The target is a bacterial protein containing a DUF5615 domain, and the binder is a nanobody (VHH). The site spans helical and strand surfaces of the target, neighboring loops and the end of the chain.

Target sequence: MSLQFLIDENLSNQYCIQLLRRSPQLVVHAIGQEGVPGYGAPDPEILRWCEDNDFVLVTEDRRSMPGHLEAHLAAGGHVPGILTLRPWASMGEVIEELLLLADVAVPDDLRDQLVFIPV

Starting nanobody: QWQLVESGGGLVQAGGSLRLSCTASGRISVFYAMGWYRQTAGNEREWVAYITFSGRTDYADSVKGRFTISRDNAKNTVYLQMNSLKPEDTAVYYCAAENLAIEGPGSPSNVVSWGQGTPVTVSS

Here is the predicted structure of the unmutated complex.
């Protein structure tokens, strides 16, 4: 099964648009869409949703998200993974990386981890 | 869980070429870079090159233009093509898997697995 992505609210709406244009079968949602966490949802709620629905979170939050992940795991939770954008990465580079990961990554590559992309 | 096995080292004349191979015993996470380090007696391991799963590469300044790293993901194998070898390239070459999730490549502290090393001697 390919990875499914949840795009953080602070990222451009073009991420979902461009990912689906390139790979129409990809499961990708953005915070604020119907059926996913709403704008302003706290990170612990987002992580719980990602665990329950099997989504990898894509975010720019390099500062607070590691602490939230640590707390989530300490409470016995799990996540499919968290992808944090490197500050130098262009949208095009990130989109290419996400498409590659959807094609080749397996759940064990990312389970319970926070990884910076592009790698 | 998995092991790295190097091959291809040996004795070569200055100006010659060698191709090193490194095969993993199992699947390496797509978030690990594969790379090469080298070590001379009495010194710390020196980073040589890495390649990511997507094929992005980088090289130490001392080998740039002479060495080429590549990978065959289907075979879990990474190659280091070493051309225009110099006596200064004499070292034990180690294959390494680096977790790039934490910090930039080329740091031994990011290495999660080392091969046993393959000696390369470049005679003048």
């Amino acid at each position: 099964m390919s990875l499914q992505f949840l795009i953080d609210e602070n990222l451009s709406n073009q991420y979902c648009i461009q990912l689906l244009r390139r790979s129409p079968q990809l499961v990708v949602h953005a915070i604020g869409q119907e059926g996913v966490p709403g704008y302003g949802a706290p990170d612990p709620e987002i992580l719980r949703w990602c665990e329950d629905n099997d989504f990898v979170l894509v975010t720019e939050d390099r500062r607070s998200m590691p602490g939230h992940l640590e707390a989530h795991l300490a409470a016995g939770g799990h996540v499919p993974g968290i992808l944090t954008l490197r500050p130098w990465a262009s949208m095009g580079e990130v989109i290419e990386e996400l498409l590659l990961l959807a094609d080749v990554a397996v759940p064990d590559d990312l389970r319970d981890q926070l990884v910076f992309i592009p790698v | 869980q998995w092991q790295l096995v190097e091959s291809g080292g040996g004795l070569v004349q200055a100006g010659g070429s060698l191709r090193l191979s490194c095969t993993a015993s199992g699947r390496i996470s797509v978030f690990y870079a594969m790379g090469w380090y080298r070590q001379t007696a009495g010194n710390e391991r020196e980073w040589v090159a890495y390649i990511t799963f997507s094929g992005r590469t980088d090289y130490a300044d001392s080998v740039k233009g002479r060495f080429t790293i590549s990978r065959d993901n289907a075979k879990n194998t990474v190659y280091l093509q070493m051309n225009s070898l110099k006596p200064e390239d004499t070292a034990v070459y180690y294959c390494a898997a680096e977790n790039l999730a934490i910090e930039g490549p080329g740091s031994p502290s990011n290495v999660v697995s080392w091969g046993q090393g393959t000696p390369v001697t470049v005679s003048s």

On the target, helices contribute Leu100, Leu101, Val104, Asp109 and Leu110, strands contribute Leu83 and Gln113 through Phe116, and loops supply Arg86, Ala105 and the terminal Val119, among others. Nanobody residues are numbered sequentially, without an antibody scheme. All structures and binding effects described here are computed predictions rather than measurements. Each round compares a variant with the parent, the best design up to that point.

## Round 1: A101I

Binder Ala101, in CDR3, rests against target Val115. Replacing it with isoleucine gives a predicted loss, and the starting design remains the parent. The variant cannot be placed reliably on the target, so crowding by the larger, branched side chain is only a possible explanation.

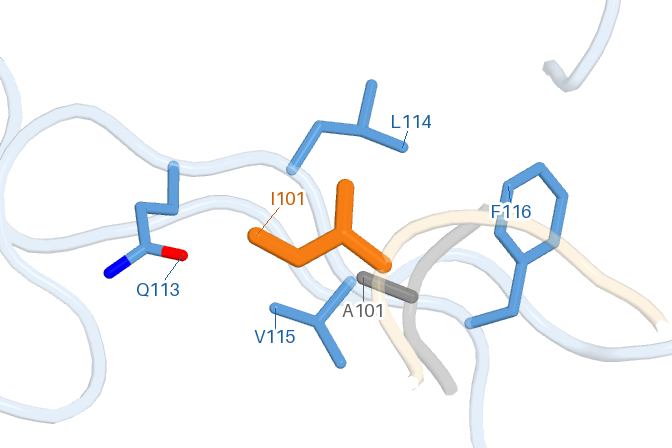
A101I is shown with the old side chain in gray, the new one in orange, and target Gln113 through Phe116 in blue. Throughout, dashed lines are the polar contacts of just the one model drawn; the text counts only contacts that most of the models share.

## Round 2: R56Q

In CDR2, binder Arg56 hydrogen-bonds to the backbone of target Val119. The predicted effect of glutamine is negative, and it is not kept. No dependable binding geometry emerges, but this parent may rely on arginine's reach or charge near the target's C-terminus.

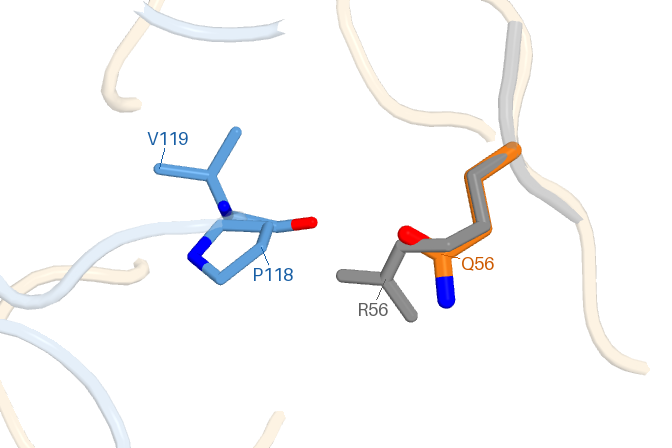
The R56Q variant is laid onto the parent's pose, beside target Pro118 and Val119.

## Round 3: R27Y

Binder Arg27, in CDR1, forms a salt bridge with target Asp109, hydrogen-bonds to the backbone of Val104 and lies against Val106. Tyrosine is computed to be unfavorable, so arginine stays. The new contacts are uncertain, although a neutral ring cannot preserve the charge pairing, which is a plausible cost.

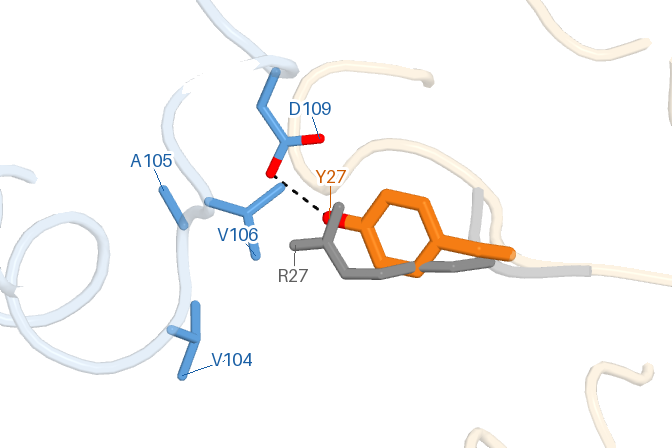
R27Y appears with target Val104, Ala105, Val106 and Asp109.

## Round 4: F31N

The ring of binder Phe31, in CDR1, sits among target Leu83, Leu101, Asp109, Leu110, Val115 and Val119. Asparagine leaves predicted binding about the same, and the parent stands. The variant's position on the target is unresolved, and the contacts do not explain why giving up so much nonpolar surface costs so little.

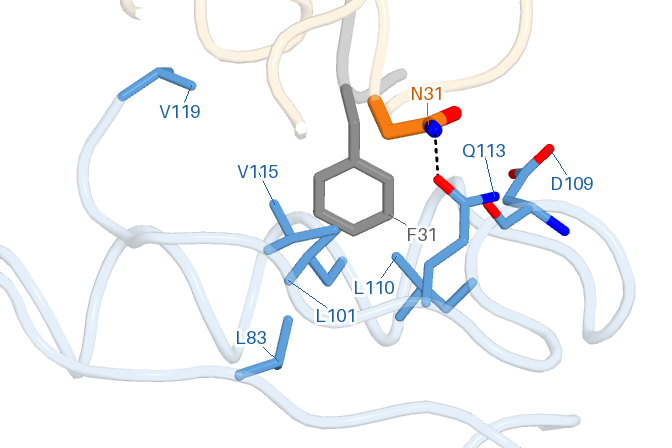
F31N is drawn among target residues including Leu83, Leu101, Leu110 and Val115.

## Round 5: V30P

Binder Val30, also in CDR1, touches target Ala105 and Asp109. Proline brings a large predicted gain, and this variant becomes the parent.

Pro30 nestles against target Leu101, Val104 and Ala105, while binder Phe31 picks up target Ala105 and leaves Val119. The compact ring probably suits this nonpolar patch at the end of a helix. Proline also restricts backbone rotation and may help hold CDR1 in a suitable shape.

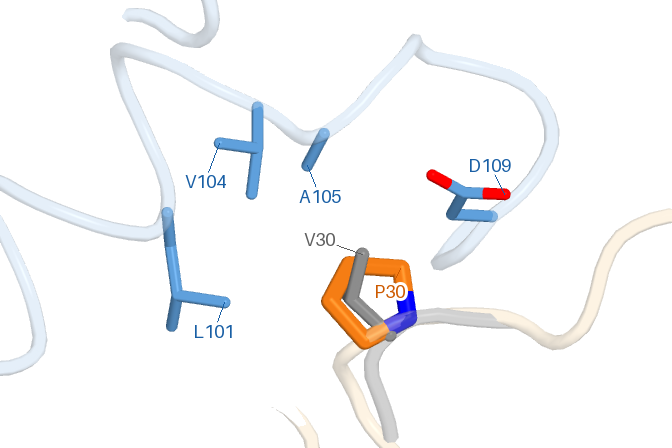
V30P is shown against target Leu101, Val104, Ala105 and Asp109.

## Round 6: A101G

In the current parent, the backbone of binder Ala101 hydrogen-bonds to target Arg86. The predicted effect of glycine is roughly neutral, and the parent is unchanged. Gly101 makes the same bond, which needs no side chain, so the methyl group appears dispensable.

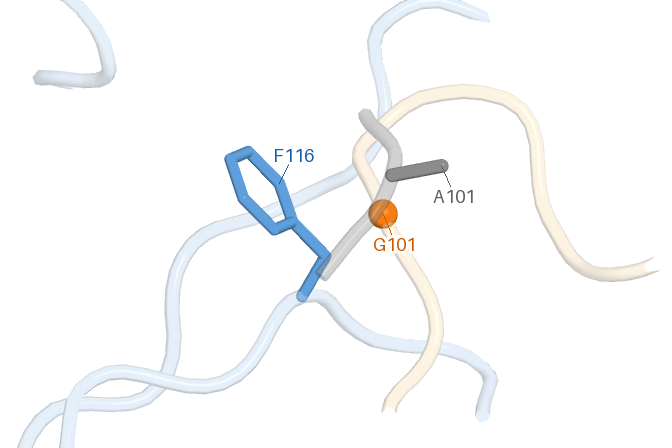
A101G is shown near target Phe116.

## Round 7: L100P

Binder Leu100, in CDR3, only grazes target Phe116. Proline is computed to be favorable and is carried forward. Pro100 lies against target Val119, suggesting that a short, constrained ring finds a nonpolar partner more readily here than the flexible leucine does. It may also steady the loop.

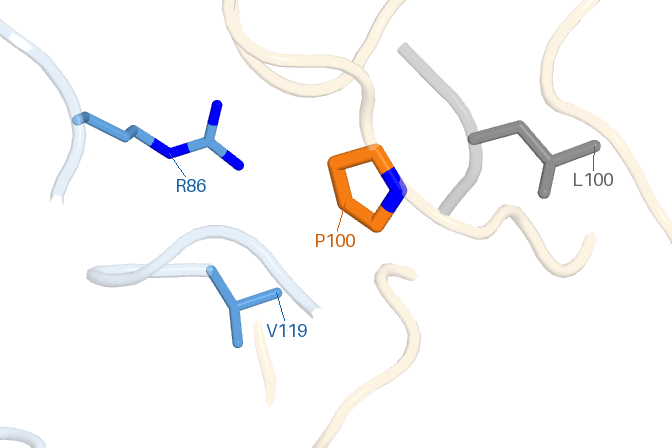
L100P appears with target Arg86 and Val119, with the old binder laid onto the new pose.

## Round 8: N99Q+A101G

In CDR3, binder Asn99 has no persistent target contact, while Ala101 bonds through its backbone to target Arg86. Together the substitutions yield a predicted gain, and both enter the parent.

Gln99 hydrogen-bonds to target Gln113, and Gly101 retains the bond to Arg86. Glutamine's longer reach, a change in the loop's preferred shape, or both could contribute. Glycine alone was neutral before binder Pro100 was present, but neither substitution is tested singly beside that proline, so the credit belongs to the pair.

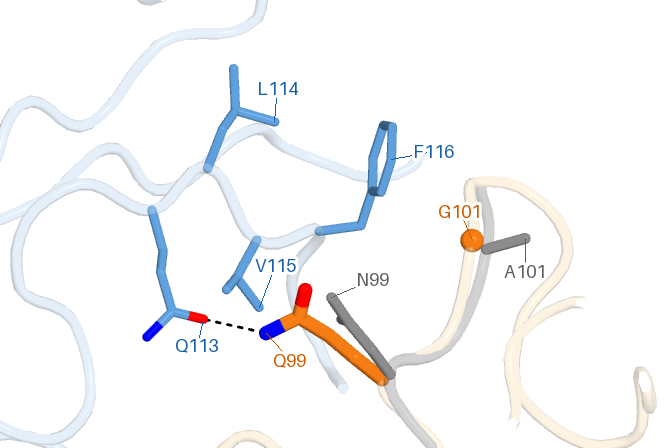
N99Q+A101G is drawn alongside target Gln113, Leu114, Val115 and Phe116.

## Round 9: Q99S

This substitution shortens binder Gln99, the hydrogen-bond partner of target Gln113. Computed binding hardly changes, and glutamine stays. Ser99 makes no lasting contact, while binder Pro105 now meets target Val119. Either the Gln113 bond is worth little or the new packing offsets its loss.

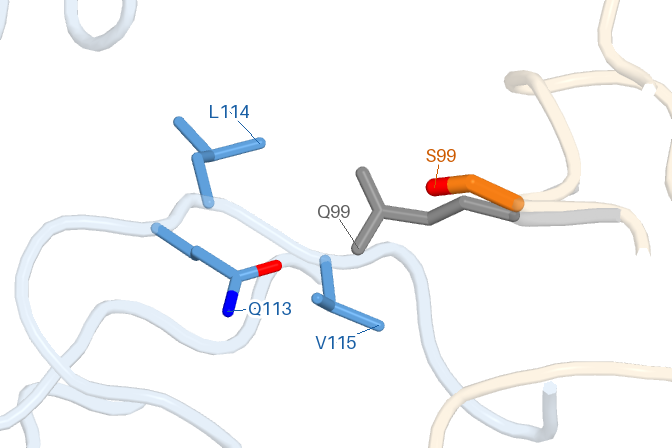
Q99S is shown with target Gln113, Leu114 and Val115.

## Round 10: P30I+F31R

Binder Pro30 covers target Leu101, Val104 and Ala105, and binder Phe31 occupies the adjoining patch around target Leu83, Leu110 and Val115. Replacing both produces no clear predicted gain or loss, so the parent is retained.

Ile30 contacts target Leu100, Leu101, Ala105 and Asp109. Arg31 hydrogen-bonds to the backbones of target Asp108 and Asp109 and lies along Asp109, Gln113 and Val115. Binder Ser29 also bonds to target Asp109, and binder Arg27 touches target Val106. The added polar interactions may compensate for the lost aromatic packing.

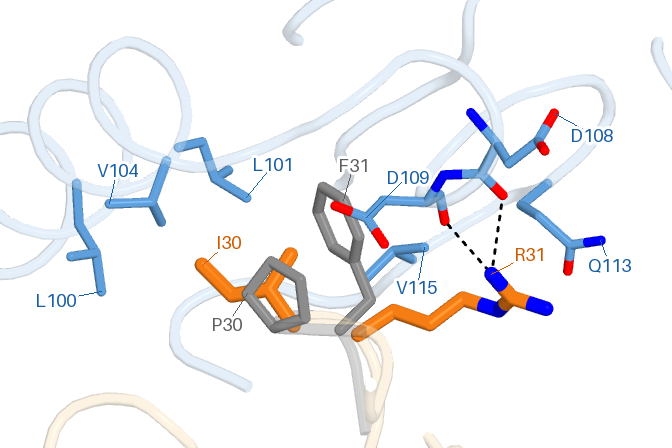
P30I+F31R appears among target residues including Leu100, Leu101, Asp108, Asp109 and Val115.

## Round 11: F31R+R56E

Here binder Phe31, on its largely nonpolar patch, is replaced along with Arg56, which bonds to the backbone of target Val119. The combination is computed to be about neutral and is not adopted.

Arg31 bonds to the backbone of target Asp109 and touches Gln113 and Val115, whereas Glu56 finds no stable partner. Binder Ser29 and Pro30 gain contacts with target Asp109, and binder Gln99 bonds to the backbone of target Leu114. These additions may balance the missing Val119 bond, or Arg56 may matter less than it did in the starting design.

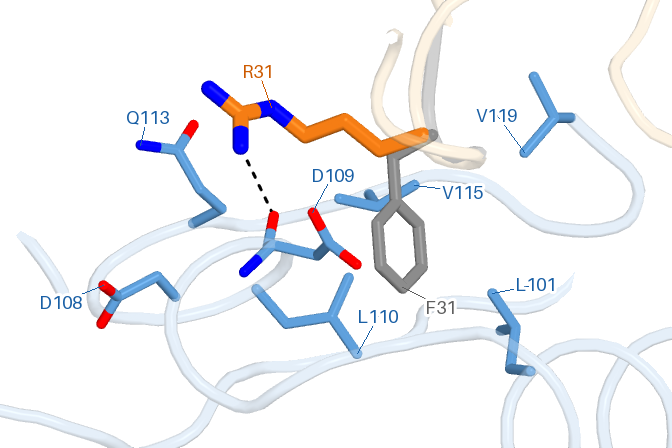
The F31R substitution is shown with target residues including Asp108, Asp109, Gln113 and Val115.

## Round 12: T52N+P100A

Binder Thr52, in CDR2, brushes target Val119, against which binder Pro100 rests. The predicted effect of the pair is negative, and both are set aside.

Asn52 contacts Val119 and bonds to its backbone, but binder Arg56 loses its own bond there. Ala100 merely skims target Arg86 and Phe116, while binder Gln99 adds contact with target Val115. Removing the proline, displacing the arginine, or both could be responsible.

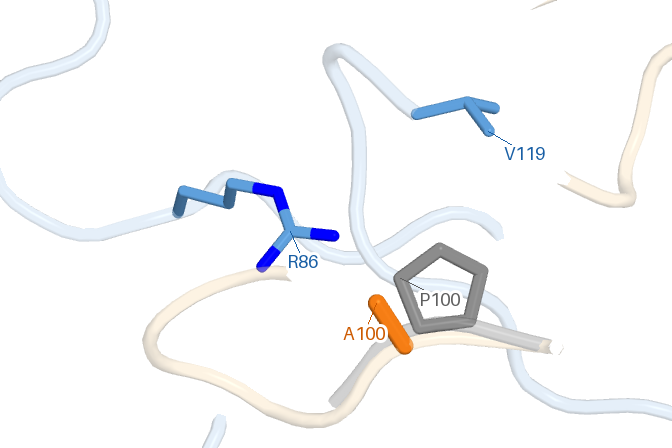
The P100A substitution is drawn with target Arg86 and Val119.

## Round 13: P30F

Phenylalanine replaces binder Pro30 opposite target Leu101, Val104 and Ala105. The result is a predicted loss, and proline stays.

Phe30 spreads across target Glu97, Leu100, Leu101, Val104 and Val119. Binder Arg27, Thr52 and Pro105 gain contacts too, yet neither Phe30 nor Phe31 reaches target Ala105. The bulky ring may disturb the close fit of CDR1, so that touching more of the target does not help.

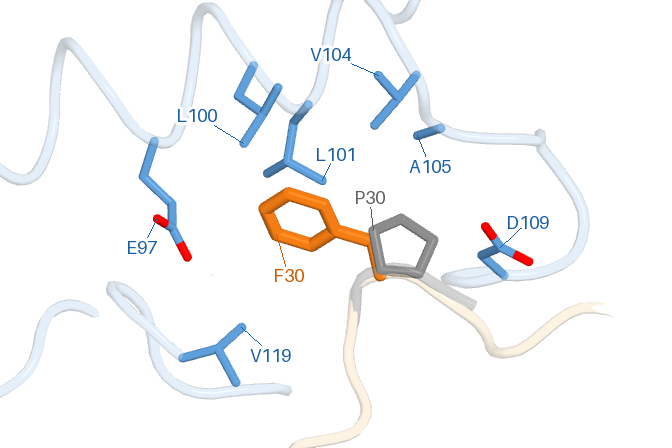
P30F is shown among target residues including Glu97, Leu101, Val104, Ala105 and Val119.

## Round 14: Y32I

Binder Tyr32, in CDR1, has only marginal contact with target Gln113 and Val119. With isoleucine, predicted binding is essentially unchanged, and the parent stands. Ile32 has no consistent partner, and binder Gln99 loses its bond to Gln113, again suggesting that this bond is dispensable.

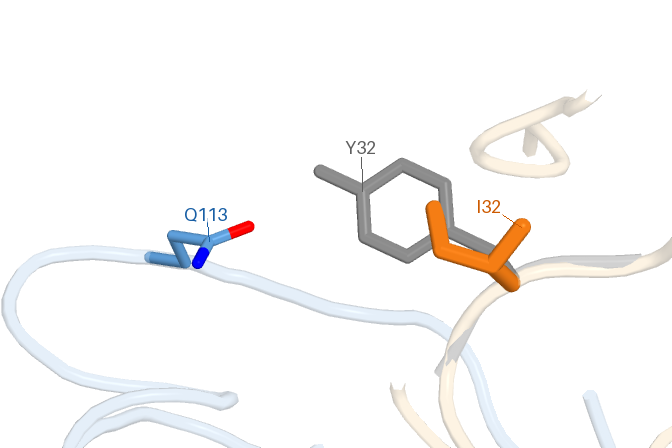
Y32I appears beside target Gln113.

## Round 15: S29D

In CDR1, binder Ser29 lightly touches target Asp109. Aspartate is computed to make little difference and is not retained. Asp29 lies against Asp109, bringing like charges together. The contacts do not explain this tolerance, though solvent or nearby binder Arg27 might soften the repulsion.

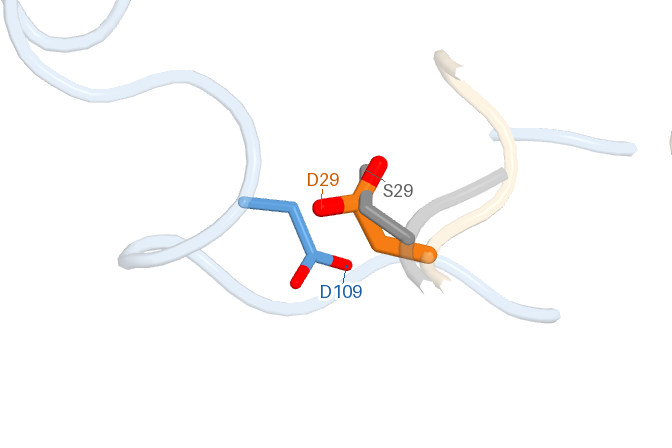
S29D is shown next to target Asp109.

## Round 16: I102L

Binder Ile102, in CDR3, contacts target Arg62, Pro87 and Phe116, and its backbone bonds to target Arg86. The predicted effect of leucine is negligible, so isoleucine remains. Leu102 keeps all but the Arg62 contact, which suggests that either isomer covers this surface adequately.

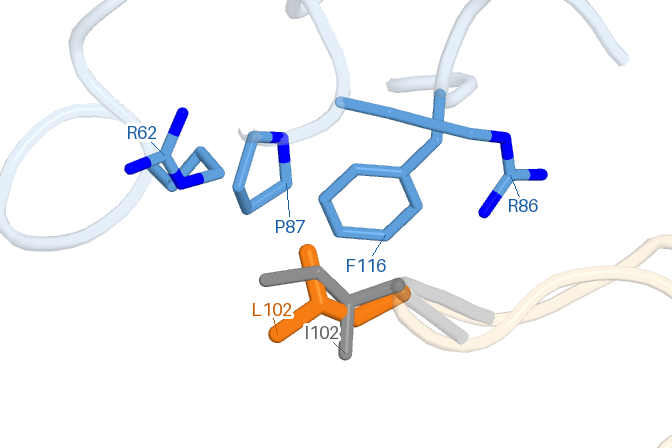
I102L is drawn with target Arg62, Arg86, Pro87 and Phe116.

## The resulting design

The best design is the parent established in round 8. It carries V30P+N99Q+L100P+A101G and shows a large predicted gain over the start, with a confidently modelled interface.

Final nanobody: QWQLVESGGGLVQAGGSLRLSCTASGRISPFYAMGWYRQTAGNEREWVAYITFSGRTDYADSVKGRFTISRDNAKNTVYLQMNSLKPEDTAVYYCAAEQPGIEGPGSPSNVVSWGQGTPVTVSS

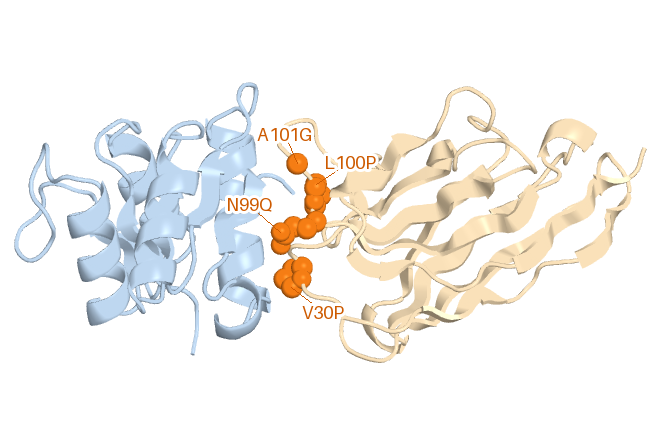
The whole final complex is shown with the target in pale blue, the binder in pale orange and the side chains that differ from the start as orange spheres.

The predictions favor compact, constrained residues on this target's nonpolar patches, above all proline at binder position 30 against target Leu101, Val104 and Ala105, and also proline at binder position 100 against Val119. Binder Phe31 and Phe53 extend the hydrophobic contact, the latter on target Leu100 and Val104, although position 31 also accepts polar residues in the combinations tried. Arginine is favored at binder position 27, opposite target Asp109, and less consistently at 56, by the target's C-terminus.

In CDR3, the models favor a small residue at 101 and isoleucine or leucine at 102, with both backbones bonding to target Arg86. Glutamine and serine serve similarly at 99, and CDR1 positions 29 and 32 tolerate the substitutions tested. The predictions argue against a bulky aromatic at binder position 30, isoleucine at 101, tyrosine at 27, glutamine at 56 and the pair T52N+P100A.